# Designing a minibinder for a DUF4365 domain-containing protein

The target is a DUF4365 domain-containing protein from Actinomycetota.

Target sequence: MDPFRLREFDAQLDYWLKQGYQIMADEVEGEIRLTVVFVARAGQSGKEREQLFWPLVPETLSMLTRRGIVVSRPRT

Starting binder: MPIERLSIAEQERILARVLPRLERSARDRRNFLKGFRAFADQGDHEGAAEVLRRVLELSPEAAREVARQ

All structures and binding outcomes here are computed predictions rather than measurements.

## Where binder helix 2 meets the target

Problem 1. Binder R30 grazes target E50 and Q51, while binder A49 has no steady contact. What does R30→I/A49→E do?

Solution. The predicted effect is strongly positive, and this variant becomes the parent sequence. I30 lightly touches target E50 and L52, and E49 makes no steady contact. A compact hydrophobic side chain may suit this target strand, but such light contacts do not explain so large a gain, and either substitution could be responsible.

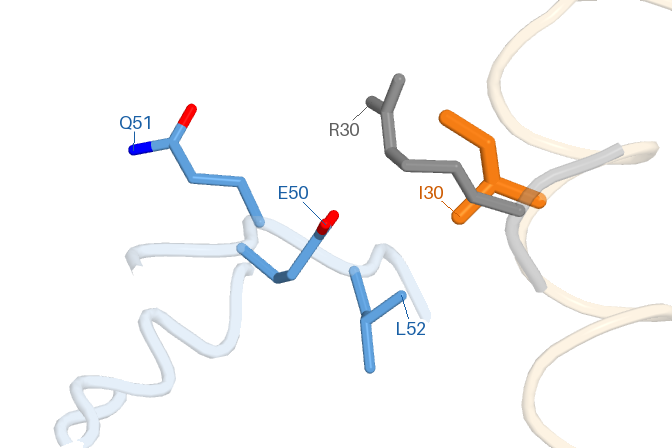
R30→I beside target E50, Q51 and L52, with the old side chain gray, the new one orange and target residues blue. In every panel, a dashed line is a polar contact in that particular model; the text follows the consensus of the predictions, so the two can differ.

Problem 2. Binder N31 hydrogen-bonds to the backbone of target F53, and K34 contacts target W16 and pairs with target E50. A38 nestles against target A11, Q12 and Y15, while R54 pairs with target D2 and touches target F4. How does N31→Y/K34→Y/A38→N/R54→I fare?

Solution. Its predicted effect is strongly negative, so the parent sequence stays. The binder cannot be placed reliably. Removing two salt-bridging side chains and a hydrogen-bonding amide together may cost too much.

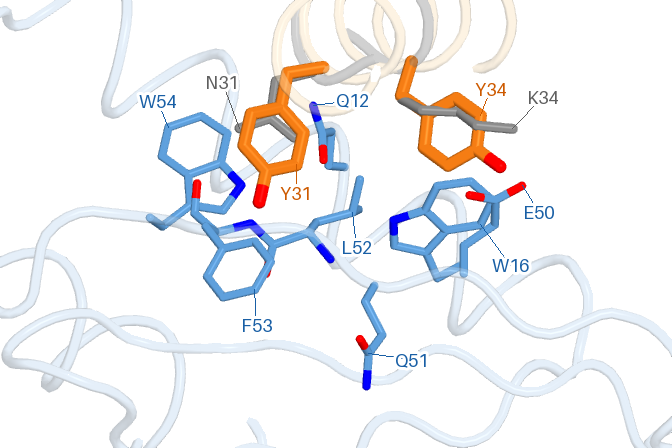
N31→Y/K34→Y overlaid on the parent's pose, near target Q12, W16, E50 and F53.

Problem 3. Binder A38 sits against target A11, Q12 and Y15, and D41 touches target Y15 while forming a salt bridge with target K18. What follows from A38→Y/D41→Q?

Solution. The variant is dropped, with a strongly negative predicted effect. No dependable binding arrangement emerges. Tyrosine may be too bulky for the space around alanine's methyl group, and glutamine lacks the charge that complements target K18.

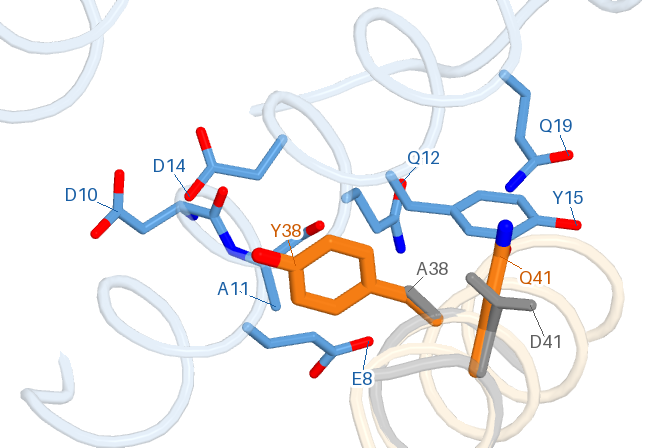
A38→Y/D41→Q overlaid on the parent's pose, near target A11, Q12 and Y15.

Problem 4. Binder K34 lies against target W16 and forms a salt bridge with target E50, whereas R37 has no steady partner. What is the effect of K34→F/R37→A?

Solution. The predicted effect is positive, and both substitutions enter the parent sequence. F34 rests against target Y15 and L52, and A37 brushes target Y15. An aromatic ring on this hydrophobic surface may repay the lost salt bridge, though trimming R37 could also contribute.

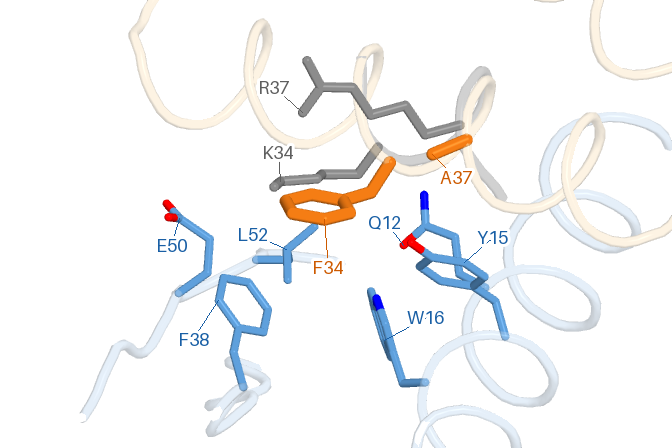
K34→F/R37→A with target Y15, W16, E50 and L52.

## The polar contacts toward each end of helix 2

Problem 5. Binder R27 pairs with target E31 and leans on target F53. D44, in the loop after helix 2, pairs with target R7. What happens with R27→T/D44→V?

Solution. A strongly negative effect is predicted, and the parent sequence is kept. The binder's placement becomes uncertain. Neither new side chain is charged, which suggests that one or both salt bridges help position the helix.

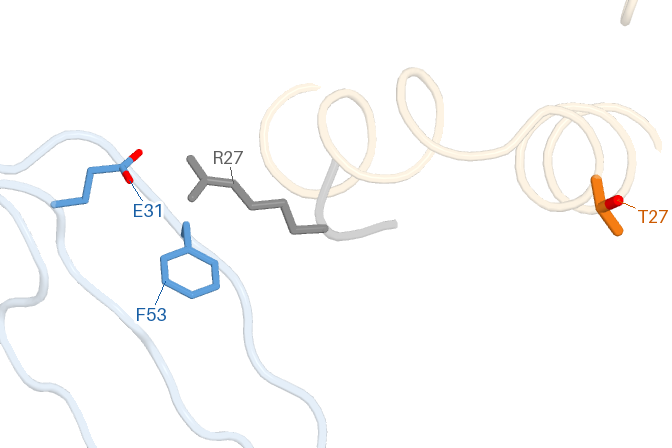
R27→T overlaid on the parent's pose, beside target E31 and F53.

Problem 6. Binder D41 touches target Y15 and pairs with target K18, and D44 pairs with target R7. How does D41→Q/D44→E compare with the parent sequence?

Solution. The predicted effect is strongly negative, and neither substitution is retained. E44 still pairs with target R7, and Q41 still touches target Y15, but the bridge to target K18 is gone. Farther away, I30 loses target L52 and N31 loses its hydrogen bonds to target Q12. The missing charge or the longer side chains may shift the whole helix.

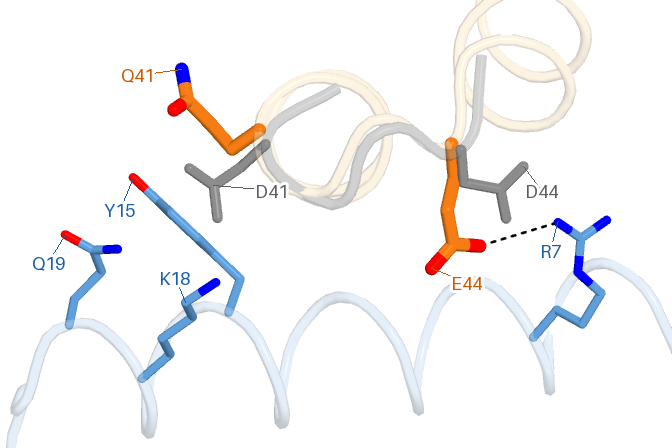
D41→Q/D44→E with target R7, Y15 and K18.

Problem 7. Binder G35 skims target E8 and Q12, while Q42 touches target A11 and hydrogen-bonds to its backbone. What does G35→V/Q42→R bring?

Solution. It has a negative predicted effect, so the parent sequence stands. V35 presses against target E8 and Q12, and R42 forms salt bridges with target D10 and D14 while still touching target A11. However, R27 loses its bridge to target E31, I30 loses target L52, and N31 loses its backbone hydrogen bond to target Q12. Making room for the new contacts apparently disturbs existing ones.

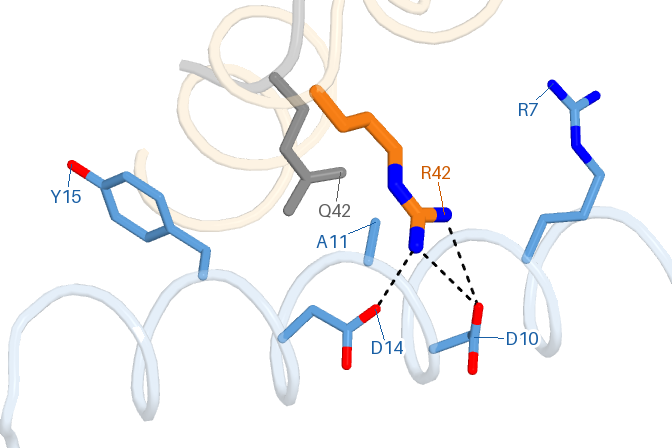
Q42→R with target D10, A11 and D14.

## The patch around target F4 and A11

Problem 8. Binder F39 lies among target F4, R7, E8 and A11. In binder helix 3, G47 grazes target F4 and R7, E50 and R54 touch target F4, and R54 also pairs with target D2. What results from F39→V/G47→I/E50→G/R54→H?

Solution. The predicted effect is strongly negative, and the variant is discarded. Its position on the target is unresolved. Three side chains that cover target F4 become shorter, probably stripping away hydrophobic packing.

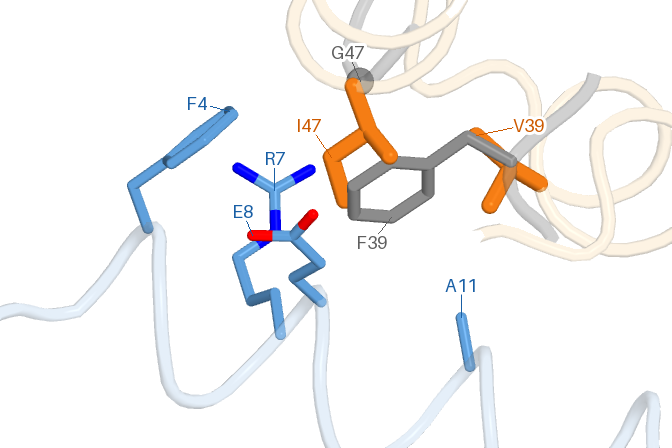
F39→V/G47→I with target F4, R7, E8 and A11.

Problem 9. Binder Q42 hydrogen-bonds to the backbone of target A11, and R54 engages target D2 and F4. How does Q42→A/R54→Y perform?

Solution. The parent sequence remains, as the predicted effect is negative. Neither new residue holds a steady contact. The likely cost is that alanine has no amide for the hydrogen bond and tyrosine no charge for the salt bridge.

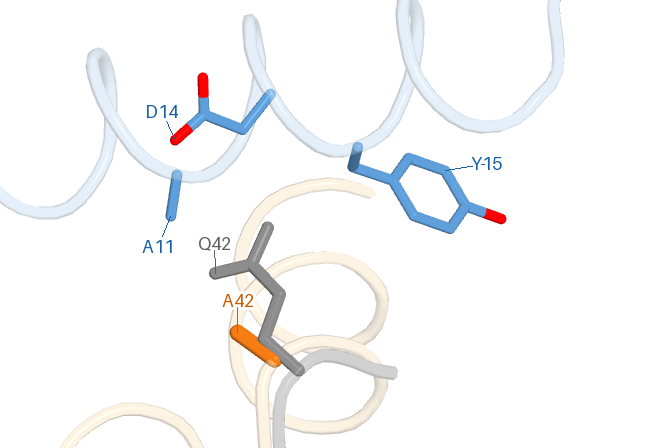
Q42→A with target A11, D14 and Y15.

Problem 10. Binder F39 contacts target F4, R7, E8 and A11, and binder E50 also touches target F4. What is expected of F39→W/E50→M?

Solution. This pair has a strongly negative predicted effect and is set aside. No trustworthy complex is obtained. Tryptophan may overfill a site that fits phenylalanine, although the methionine's part cannot be separated out.

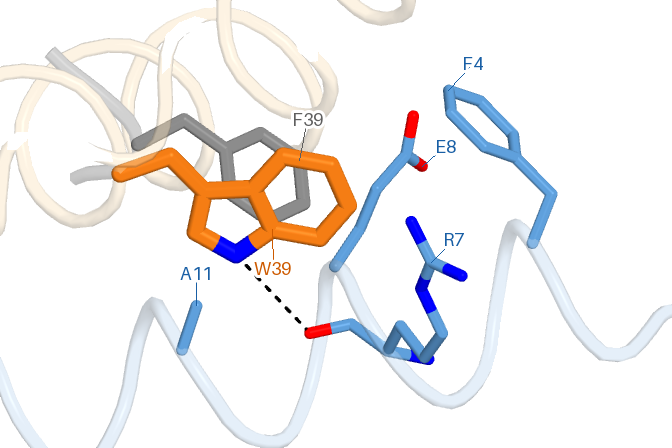
F39→W with target F4, R7, E8 and A11.

## The surface around target Y15

Problem 11. Binder F34 rests on target Y15 and L52, and A38 on target A11, Q12 and Y15. What does F34→L/A38→L do?

Solution. The predicted effect is strongly negative, leaving the parent sequence unchanged. The binder finds no well-defined position. Both sites stay hydrophobic, so shape is the likelier cause: leucine may crowd position 38 or substitute poorly for the flat ring at 34.

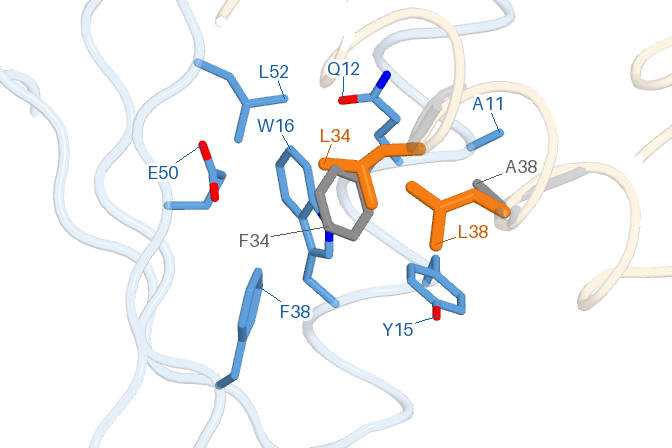
F34→L/A38→L overlaid on the parent's pose, near target A11, Q12, Y15 and L52.

Problem 12. Binder A38 contacts target A11, Q12 and Y15, while D41 touches target Y15 and pairs with target K18. How does A38→S/D41→K fare?

Solution. With a strongly negative predicted effect, it goes no further. S38 keeps target A11 and Q12 but loses target Y15, which K41 still touches. F34 gains contact with target E50, while I30 loses target L52 and N31 its hydrogen bonds to target Q12. Lysine may repel target K18, and polar serine may suit this snug site less well than alanine.

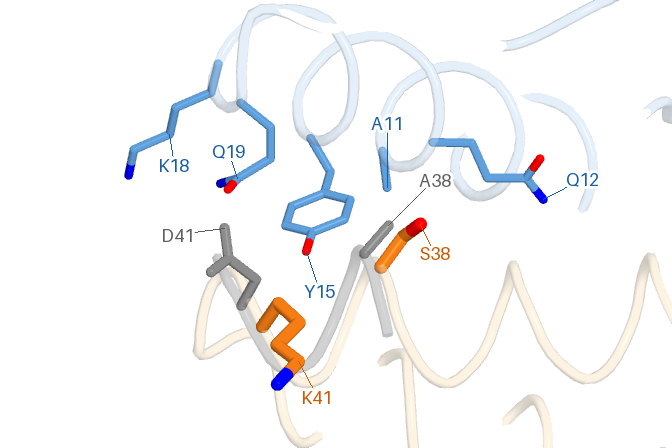
A38→S/D41→K with target A11, Q12, Y15 and K18.

Problem 13. Binder P2, in a loop, and A16, in helix 1, have no steady contacts. F34 touches target Y15 and L52, and V51 in helix 3 touches target F4. What comes of P2→N/A16→R/F34→Y/V51→T?

Solution. A positive effect is predicted, and all four substitutions join the parent sequence. Y34 lies against target W16, E50 and L52, T51 only grazes target F4, and N2 and R16 make no steady contact. Tyrosine's ring and polar hydroxyl plausibly suit this partly hydrophobic, partly charged surface, but the variant does not isolate its contribution.

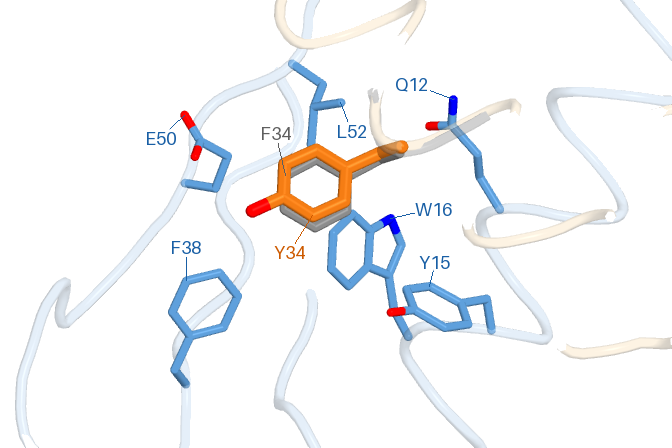
F34→Y with target Y15, W16, E50 and L52.

Problem 14. Binder A37 and D41 touch target Y15, and D41 pairs with target K18. F39 contacts target F4, R7, E8 and A11, and binder E50 rests on target F4. What is the effect of A37→S/F39→I/D41→N/E50→G?

Solution. The predicted effect is strongly negative, so the parent sequence is retained. S37 has no steady contact, I39 reaches only target E8 and A11, N41 keeps target Y15 without the salt bridge, and G50 hardly meets target F4. Y34 and T51 gain hydrogen bonds to target E50 and E8, respectively, while N31 loses one to target Q12 and Q42 its bond to target A11. The lost packing and charge probably outweigh the gains.

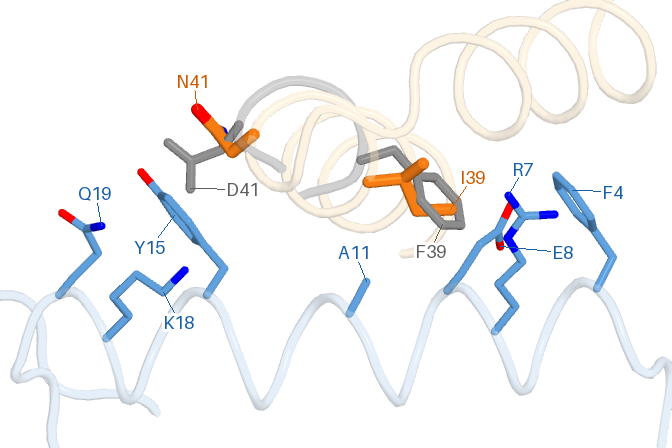
F39→I/D41→N with target F4, E8, A11, Y15 and K18.

## The salt bridges and hydrogen bonds along the interface

Problem 15. Binder R27 engages target E31 and F53, and D44 pairs with target R7. What happens with R27→A/D44→F?

Solution. The variant has a strongly negative predicted effect and is not kept. No reliable placement is found. As with R27→T/D44→V, both charges disappear, which supports a role for at least one of these salt bridges.

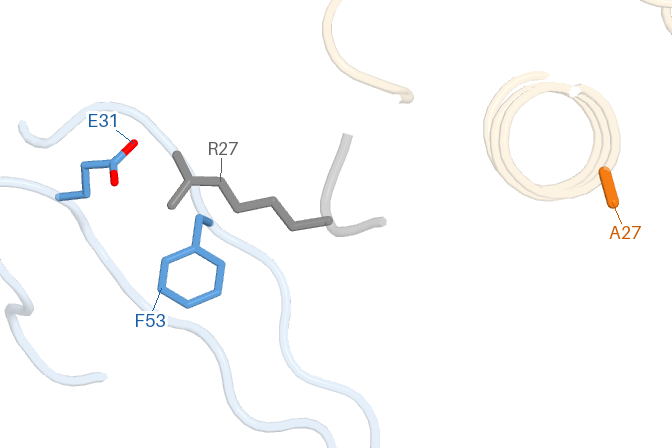
R27→A overlaid on the parent's pose, beside target E31 and F53.

Problem 16. Binder I30 touches target E50, D41 engages target Y15 and K18, D44 pairs with target R7, and binder E50 touches target F4. How does I30→G/D41→N/D44→A/E50→F compare?

Solution. Its predicted effect is strongly negative, and the parent sequence stays. The binding geometry is uncertain. Target K18 and R7 lose their acidic partners, a likely cost, and flexible glycine may also destabilize helix 2.

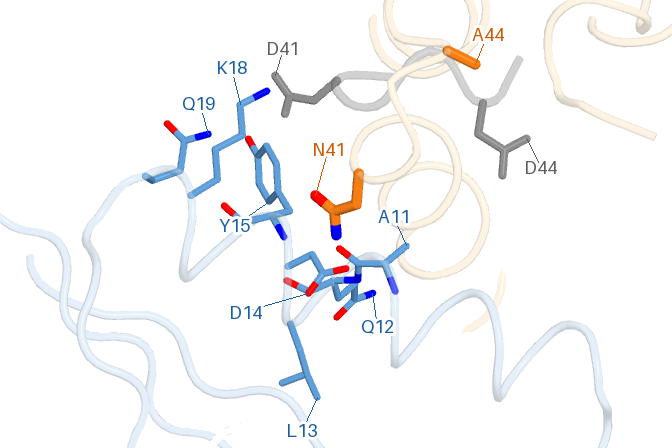
D41→N/D44→A overlaid on the parent's pose, near target D14, Y15 and K18.

Problem 17. Binder N31 hydrogen-bonds to target Q12 and the backbone of target F53, and touches target W54. A38 sits against target A11, Q12 and Y15. What follows from N31→I/A38→S?

Solution. The predicted effect is strongly negative, and neither substitution is adopted. I31 touches target L52, but of the hydrogen bonds only the backbone one to target Q12 survives. S38 loses target Q12, and Y34 loses target E50 and L52. Asparagine's amide probably ties the target's helix and strand to the binder as isoleucine cannot, though serine may share the blame.

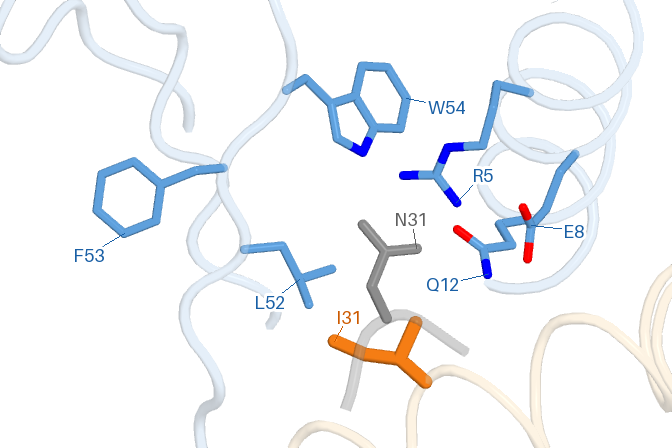
N31→I with target Q12, L52, F53 and W54.

## The whole interface

The best design is the variant from Problem 13, which carries P2→N/A16→R/R30→I/K34→Y/R37→A/A49→E/V51→T relative to the start. The combined predicted effect is strongly positive, and the interface is modelled with confidence.

Final binder: MNIERLSIAEQERILRRVLPRLERSARDRINFLYGFAAFADQGDHEGAEETLRRVLELSPEAAREVARQ

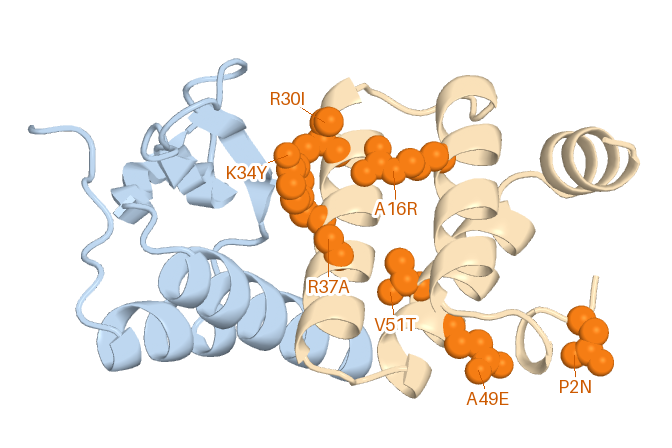
The final complex, with the target pale blue, the binder pale orange and side chains that differ from the start as orange spheres.

The predictions favor an interface carried mainly by binder helix 2, although each preference is inferred from substitutions made in groups. Facing the target's strands, they favor arginine at 27 for target E31 and F53, isoleucine at 30, and asparagine at 31 to hydrogen-bond with target Q12 and F53. Position 34 suits an aromatic ring, with tyrosine against target W16, E50 and L52 in the best design.

Along the target's helix, they favor small alanines at 37 and 38 beside target Y15, phenylalanine at 39 against target F4, and glutamine at 42 for the backbone of target A11. Aspartates at 41 and 44 complement target K18 and R7. From helix 3, binder E50 and R54 cover target F4, and R54 pairs with target D2.

The predictions disfavor variants that enlarge A38, resize F39, replace the amides at 31 or 42, or remove the charges at 27, 41, 44 or 54. They also argue against gaining a local contact at the expense of established ones farther along the helix.